# Working through substitutions in an Fv against an acyl-CoA thioester hydrolase

The target is a bacterial acyl-CoA thioester hydrolase, or possibly one domain of it. The site consists mainly of beta strands and loops, including both ends of the chain.

Target sequence: MSVHRVRGVVAFHETDASGLYHYTNALKWAENAEHVLYRSVGLPVAGFPRRTVRASFERPLADGAEYVVELRVEALGNTSITYGWRILEAEHVAVSGAHTVVHLDDSGKPCRVPDVLRAVLRDLMDDPA

Starting antibody Fv: VH: QVQLQESGPGLVAPSQSLSITCTVSGFSLTRYDVNWVRQPPGKGLEWLGMIRSDGSTAYNSALKSRLSISKDNSKSQVFLKMNSLHTDDTARYYCARGTFASLNYWGQGTTLTVSS VL: DIVLTQSPASLSASVGETVTITCRASGNIGFNLAWYQQKQGKSPQLLVYSADRLADGVPSRFSGSGSGTQYSLKINSLQPEDFGSYYCQHLYSYPYTFGGGTKLEIK

None of these binders has been made or tested, so all structures and binding effects are predictions. Numbering runs sequentially along each chain, and binder residues are marked heavy or light.

## Round 1

The variant with heavy A101M and light N28G, S50M and L91I is predicted to bind less tightly than the starting design, which remains the current lead.

Light Ser50 and Leu91 use their backbones to hydrogen-bond to target Arg54 and Arg86, respectively. Heavy Ala101 only grazes target Arg72, as light Asn28 does target Glu58. The methionines may crowd places suited to small residues, but the variant has no reliable pose to check.

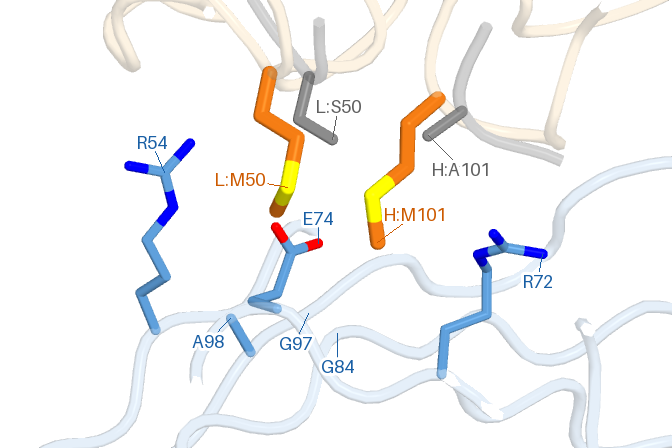
Light S50M and heavy A101M near target Arg54, Arg72 and Glu74, with old side chains gray, new ones orange and target residues blue. In every panel, a dashed line is a polar contact in that particular model; the text counts only contacts that most of the models share.

## Round 2

With heavy R31L and S53R, predicted binding is diminished, and the lead stands.

Heavy Arg31 in CDR-H1 forms a salt bridge with target Asp123, which leucine cannot do. Heavy Ser53 lies beside target Arg5, so arginine there could add repulsion. Both explanations are inferences, since the new contacts are uncertain.

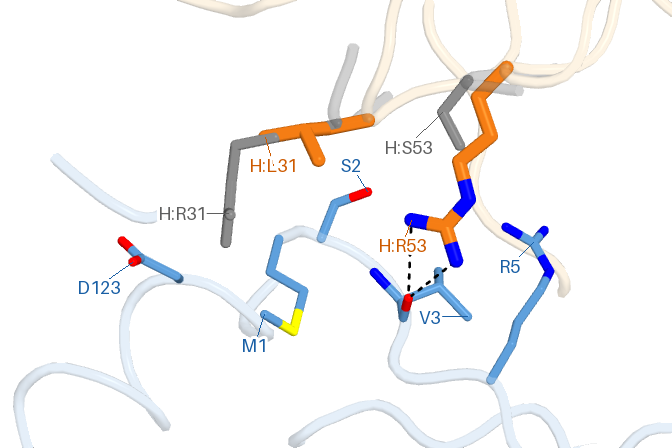
Heavy R31L and S53R with target Met1, Arg5 and Asp123.

## Round 3

After light S50E, D52E, Y94R and Y96D, the binder is expected to hold the target more loosely than the current lead does, so none is kept.

Light Asp52 already pairs with target Arg54, and a second acid at light 50 may be redundant. In CDR-L3, light Tyr94 rests against target Glu91 and light Tyr96 hydrogen-bonds to target Arg86. The new charges look complementary, yet no convincing pose emerges. Perhaps charge cannot replace the reach and shape of the tyrosines.

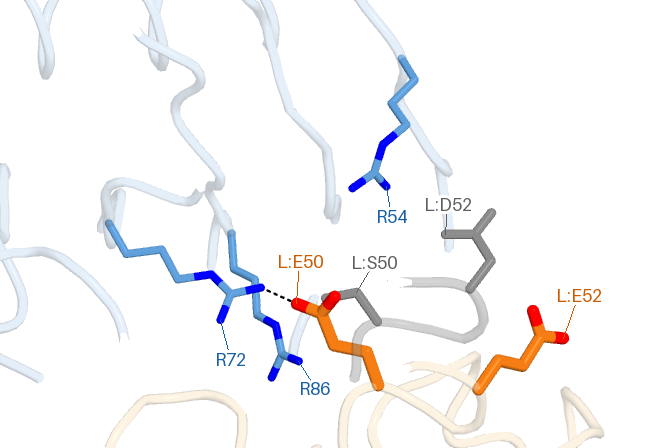
Light S50E and D52E beside target Arg54, Arg72 and Arg86.

## Round 4

Once light F31L and Y96W are introduced, the modelled binding is looser, and both are dropped.

Light Phe31 in CDR-L1 lies across target strand residues Arg54 and Ser56, and leucine lacks its flat face. Tryptophan at light 96 adds bulk and removes the hydroxyl near target Arg86. Either could hurt, though the variant cannot be placed with confidence.

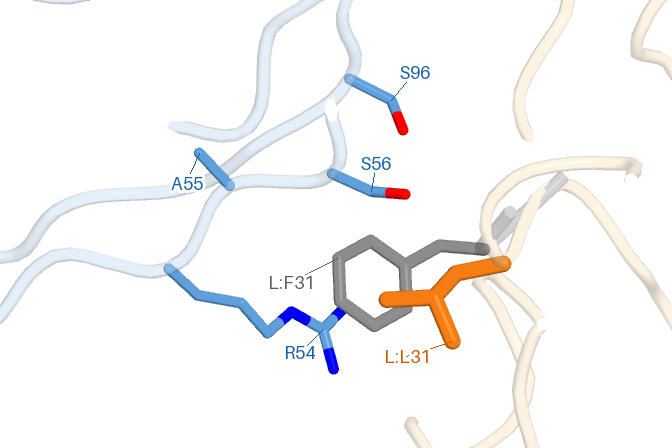
Light F31L, overlaid on the earlier pose, with target Arg54, Ala55 and Ser56.

## Round 5

The heavy G98A, light Y92M variant is computed to bind less tightly than the current lead and is set aside.

Heavy Gly98 brushes target Met1, while light Tyr92 sits against target Glu58 and Val93. An added methyl might alter the shape of CDR-H3, but without a dependable pose the contacts do not settle the cause.

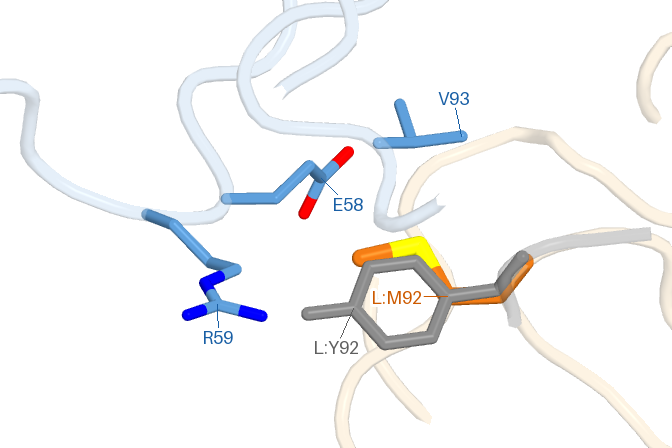
Light Y92M near target Glu58, Arg59 and Val93.

## Round 6

With light I29V, G30M, S50A and Y94W, predicted binding is greatly diminished, leaving the lead unchanged.

Light Ile29 and Gly30 skim target Glu58, and a methionine replacing glycine could crowd that edge or distort CDR-L1. Light 50 loses its hydroxyl near target Arg54, and light 94 brings a larger ring to target Glu91. The new arrangement is unresolved, so the blame cannot be divided.

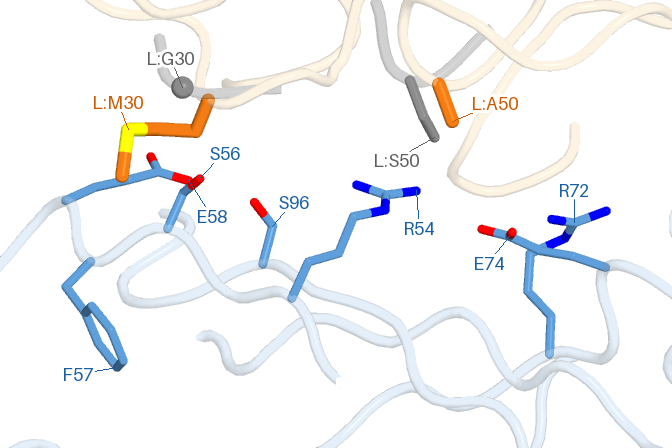
Light G30M and S50A with target Arg54, Ser56, Glu58 and Arg72.

## Round 7

After heavy T30S and light Y92R, the predicted hold is looser than the current lead's, and neither carries forward.

Heavy Thr30 has no consistent target partner. Arginine at light 92 might have paired with target Glu58, which the tyrosine touches, but no trustworthy pose supports that. A nearby opposite charge is apparently not enough.

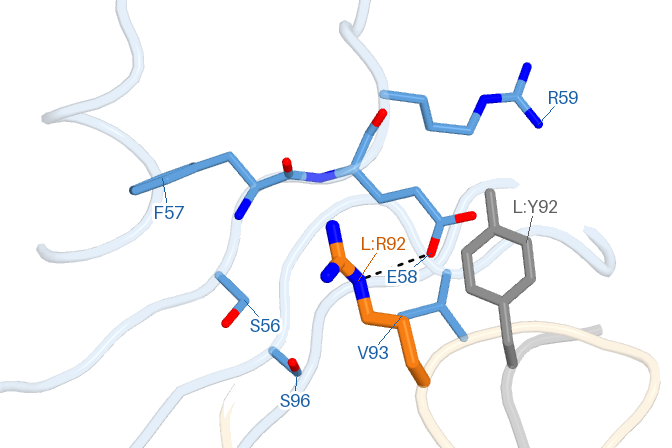
Light Y92R beside target Glu58, Arg59 and Val93.

## Round 8

Once heavy Y32L and light S93I are in place, the binder is expected to bind more loosely, so the lead stays.

Heavy Tyr32 lies against target Met1 and Ser2, and leucine may cover that terminus poorly. Light Ser93 makes glancing contact with target Glu91 and His92, polar surroundings that may not suit isoleucine. Where the new side chains settle is unclear.

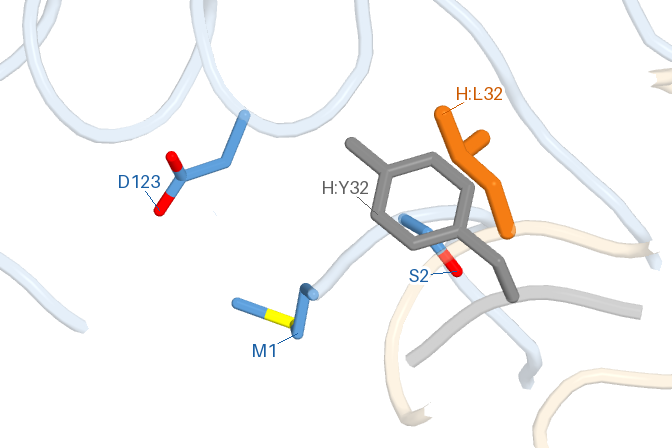
Heavy Y32L with target Met1, Ser2 and Asp123.

## Round 9

The heavy R31K, Y32F variant is predicted to bind more tightly than the current lead and replaces it.

Heavy Lys31 keeps the salt bridge to target Asp123, adding contact with target Met1 and a backbone-to-backbone hydrogen bond with target Ser2. Heavy Phe32 stays on Ser2 but leaves Met1, and heavy Thr99 gains a hydrogen bond to target Asp126. Taken with round 8, this suggests the ring at heavy 32 matters more than its hydroxyl.

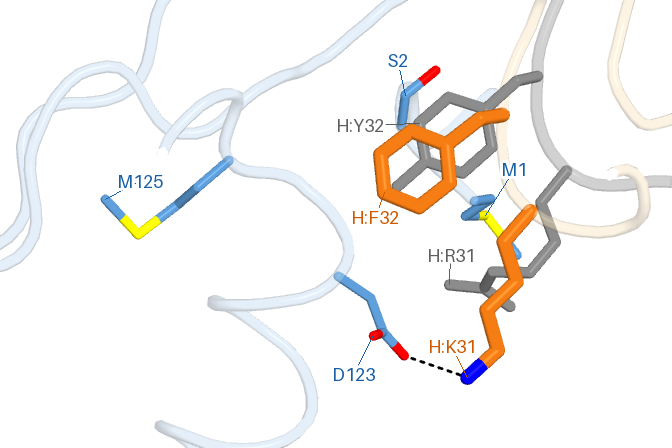
Heavy R31K and Y32F near target Met1, Ser2 and Asp123.

## Round 10

With heavy K31M, T99W, F100W and N104Y, computed binding falls sharply, and the set is discarded.

In the lead, heavy Phe100 nestles among target Val3, Glu70 to Arg72, and Gly84 to Arg86. Heavy Thr99 and Asn104 hydrogen-bond to target Asp126. Larger aromatics could overfill this CDR-H3 region, while methionine at heavy 31 forfeits the salt bridge. No reliable pose separates these possibilities.

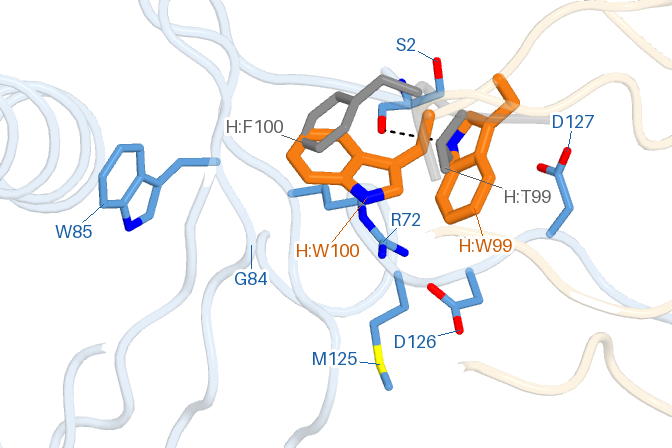
Heavy F100W and T99W with target Arg72, Gly84, Trp85 and Asp126.

## Round 11

After heavy K31R, D54Y and Y105H plus light Y92S, the binder is predicted to hold on far more tightly than the current lead does. All four carry forward.

Heavy Asp54 has no steady partner, whereas tyrosine reaches from CDR-H2 to lie against target Arg5 and hydrogen-bond to it and to target Glu91. Heavy His105 turns a marginal contact into a hydrogen bond with target Asp127. Heavy Arg31 exchanges the salt bridge with target Asp123 for a bond to its backbone, and heavy Arg52 picks up a salt bridge with target Glu70.

There are losses too: light Ser92 gives up most of the packing on target Glu58 and Val93, and heavy Thr99 loses its hydrogen bond. The new polar contacts plausibly outweigh these, though no single substitution can be credited.

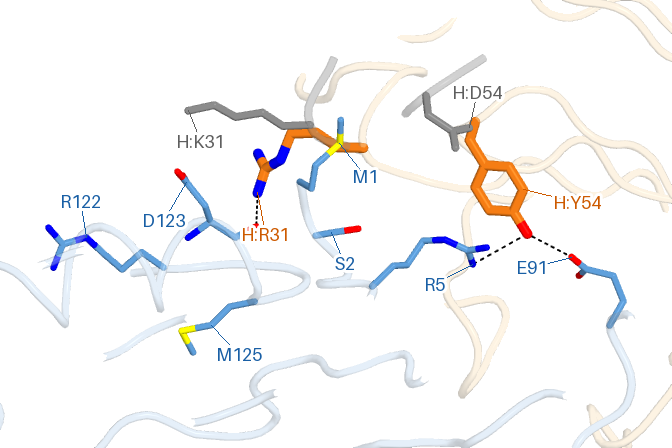
Heavy K31R and D54Y with target Ser2, Arg5, Glu91 and Asp123.

## Round 12

Once light N32W and S93I are added, modelled binding is much looser, and neither is retained.

Light Asn32 hydrogen-bonds to target Glu58 and Ser96, an arrangement that a bulky indole probably cannot reproduce, although the variant's pose is uncertain. Light S93I, next to target His92, again appears in a losing pair, but its own effect is not isolated.

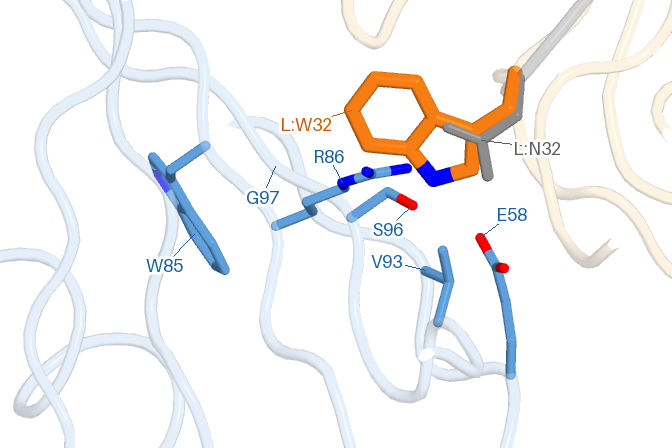
Light N32W, overlaid on the earlier pose, with target Glu58, Arg86 and Ser96.

## Round 13

The heavy R31K, light Y49D variant is expected to bind more tightly than the current lead and takes over.

Light Tyr49, a framework residue, by now only grazes target Arg72 and Glu74. Aspartate forms a salt bridge with that arginine, at the price of sitting near target Asp126. Heavy Lys31 restores the salt bridge to target Asp123. These pairings may offset the hydrogen bonds lost from heavy Tyr54 to target Arg5 and from heavy Asn104 to target Asp126.

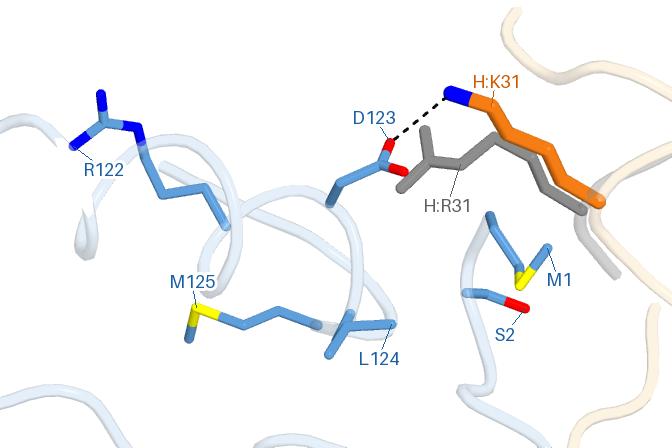
Heavy R31K beside target Met1, Ser2 and Asp123.

## Round 14

With heavy K31R and light D56K, predicted binding is enhanced, making this the current lead.

Heavy Arg31 again swaps the salt bridge for a hydrogen bond to the backbone of target Asp123, and adds backbone pairing with target Ser2. Light Asp56 has no stable contact, while lysine brushes target Asp127, Pro128 and Ala129. Since heavy 31 has switched both ways in improved variants, a better charge match to this acidic tail is a plausible but unproven explanation.

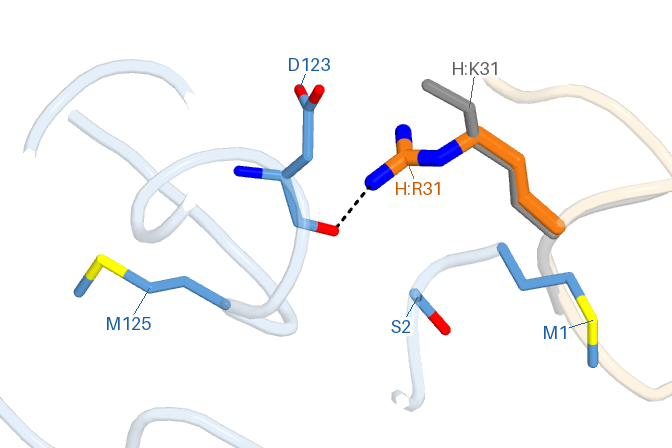
Heavy K31R with target Met1, Ser2, Asp123 and Met125.

## Round 15

After light K56D and Y94R, the computed hold is far looser than the current lead's, and both are rejected.

Aspartate returns negative charge to the vicinity of the target's acidic tail. Light Tyr94 both presses against and hydrogen-bonds to target Glu91, a fit that arginine may fail to match despite its charge. No confident model of the new contacts is available.

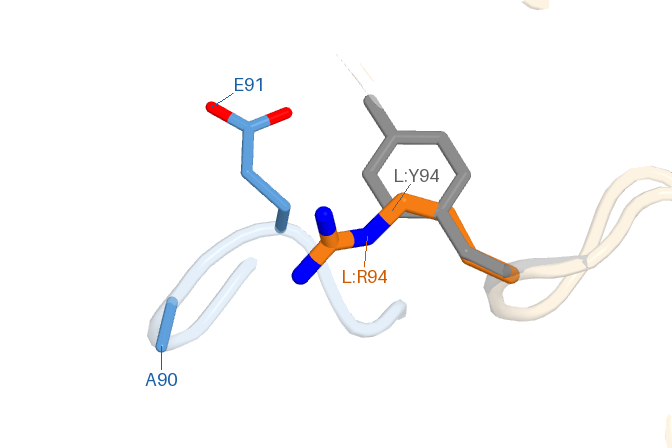
Light Y94R, overlaid on the earlier pose, near target Ala90 and Glu91.

## What the target wants

The best design comes from round 14 and is predicted to bind far better than the start, with a confidently modelled interface. It carries heavy Y32F, D54Y and Y105H and light Y49D, D56K and Y92S.

Final sequence: VH: QVQLQESGPGLVAPSQSLSITCTVSGFSLTRFDVNWVRQPPGKGLEWLGMIRSYGSTAYNSALKSRLSISKDNSKSQVFLKMNSLHTDDTARYYCARGTFASLNHWGQGTTLTVSS VL: DIVLTQSPASLSASVGETVTITCRASGNIGFNLAWYQQKQGKSPQLLVDSADRLAKGVPSRFSGSGSGTQYSLKINSLQPEDFGSYYCQHLSSYPYTFGGGTKLEIK

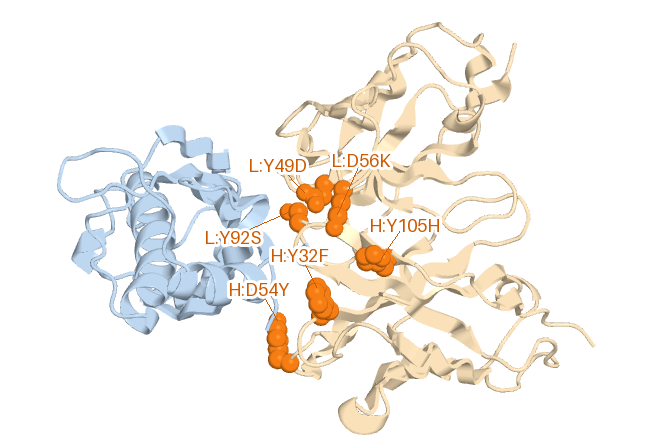
The final complex, with the target pale blue, the binder pale orange and side chains that differ from the start as orange spheres.

The predictions favor aromatic packing: heavy Phe100 against target Arg72, Trp85 and Arg86, heavy Phe32 on target Ser2, and light Phe31 across target Arg54 to Ser56. Tyrosines at heavy 54 and light 94 suit target Glu91.

Around these, they favor arginine or lysine at heavy 31 for target Asp123, and aspartates at light 49 and 52 for target Arg72 and Arg54. Heavy His105 and light Lys56 face the acidic tail, light Asn32 bonds to target Glu58, and light 50 stays serine. The unvaried heavy Arg97 and light Arg53 supply salt bridges to target Asp127 and Glu74.

Because substitutions always come in groups, these preferences are inferences. With that limit, the predictions favor avoiding extra bulk in CDR-H3, tryptophan at light 32, 94 or 96, hydrophobic residues at heavy 31, leucine in place of contacting rings, and trading light Tyr94 or Tyr96 for a charge that merely looks complementary.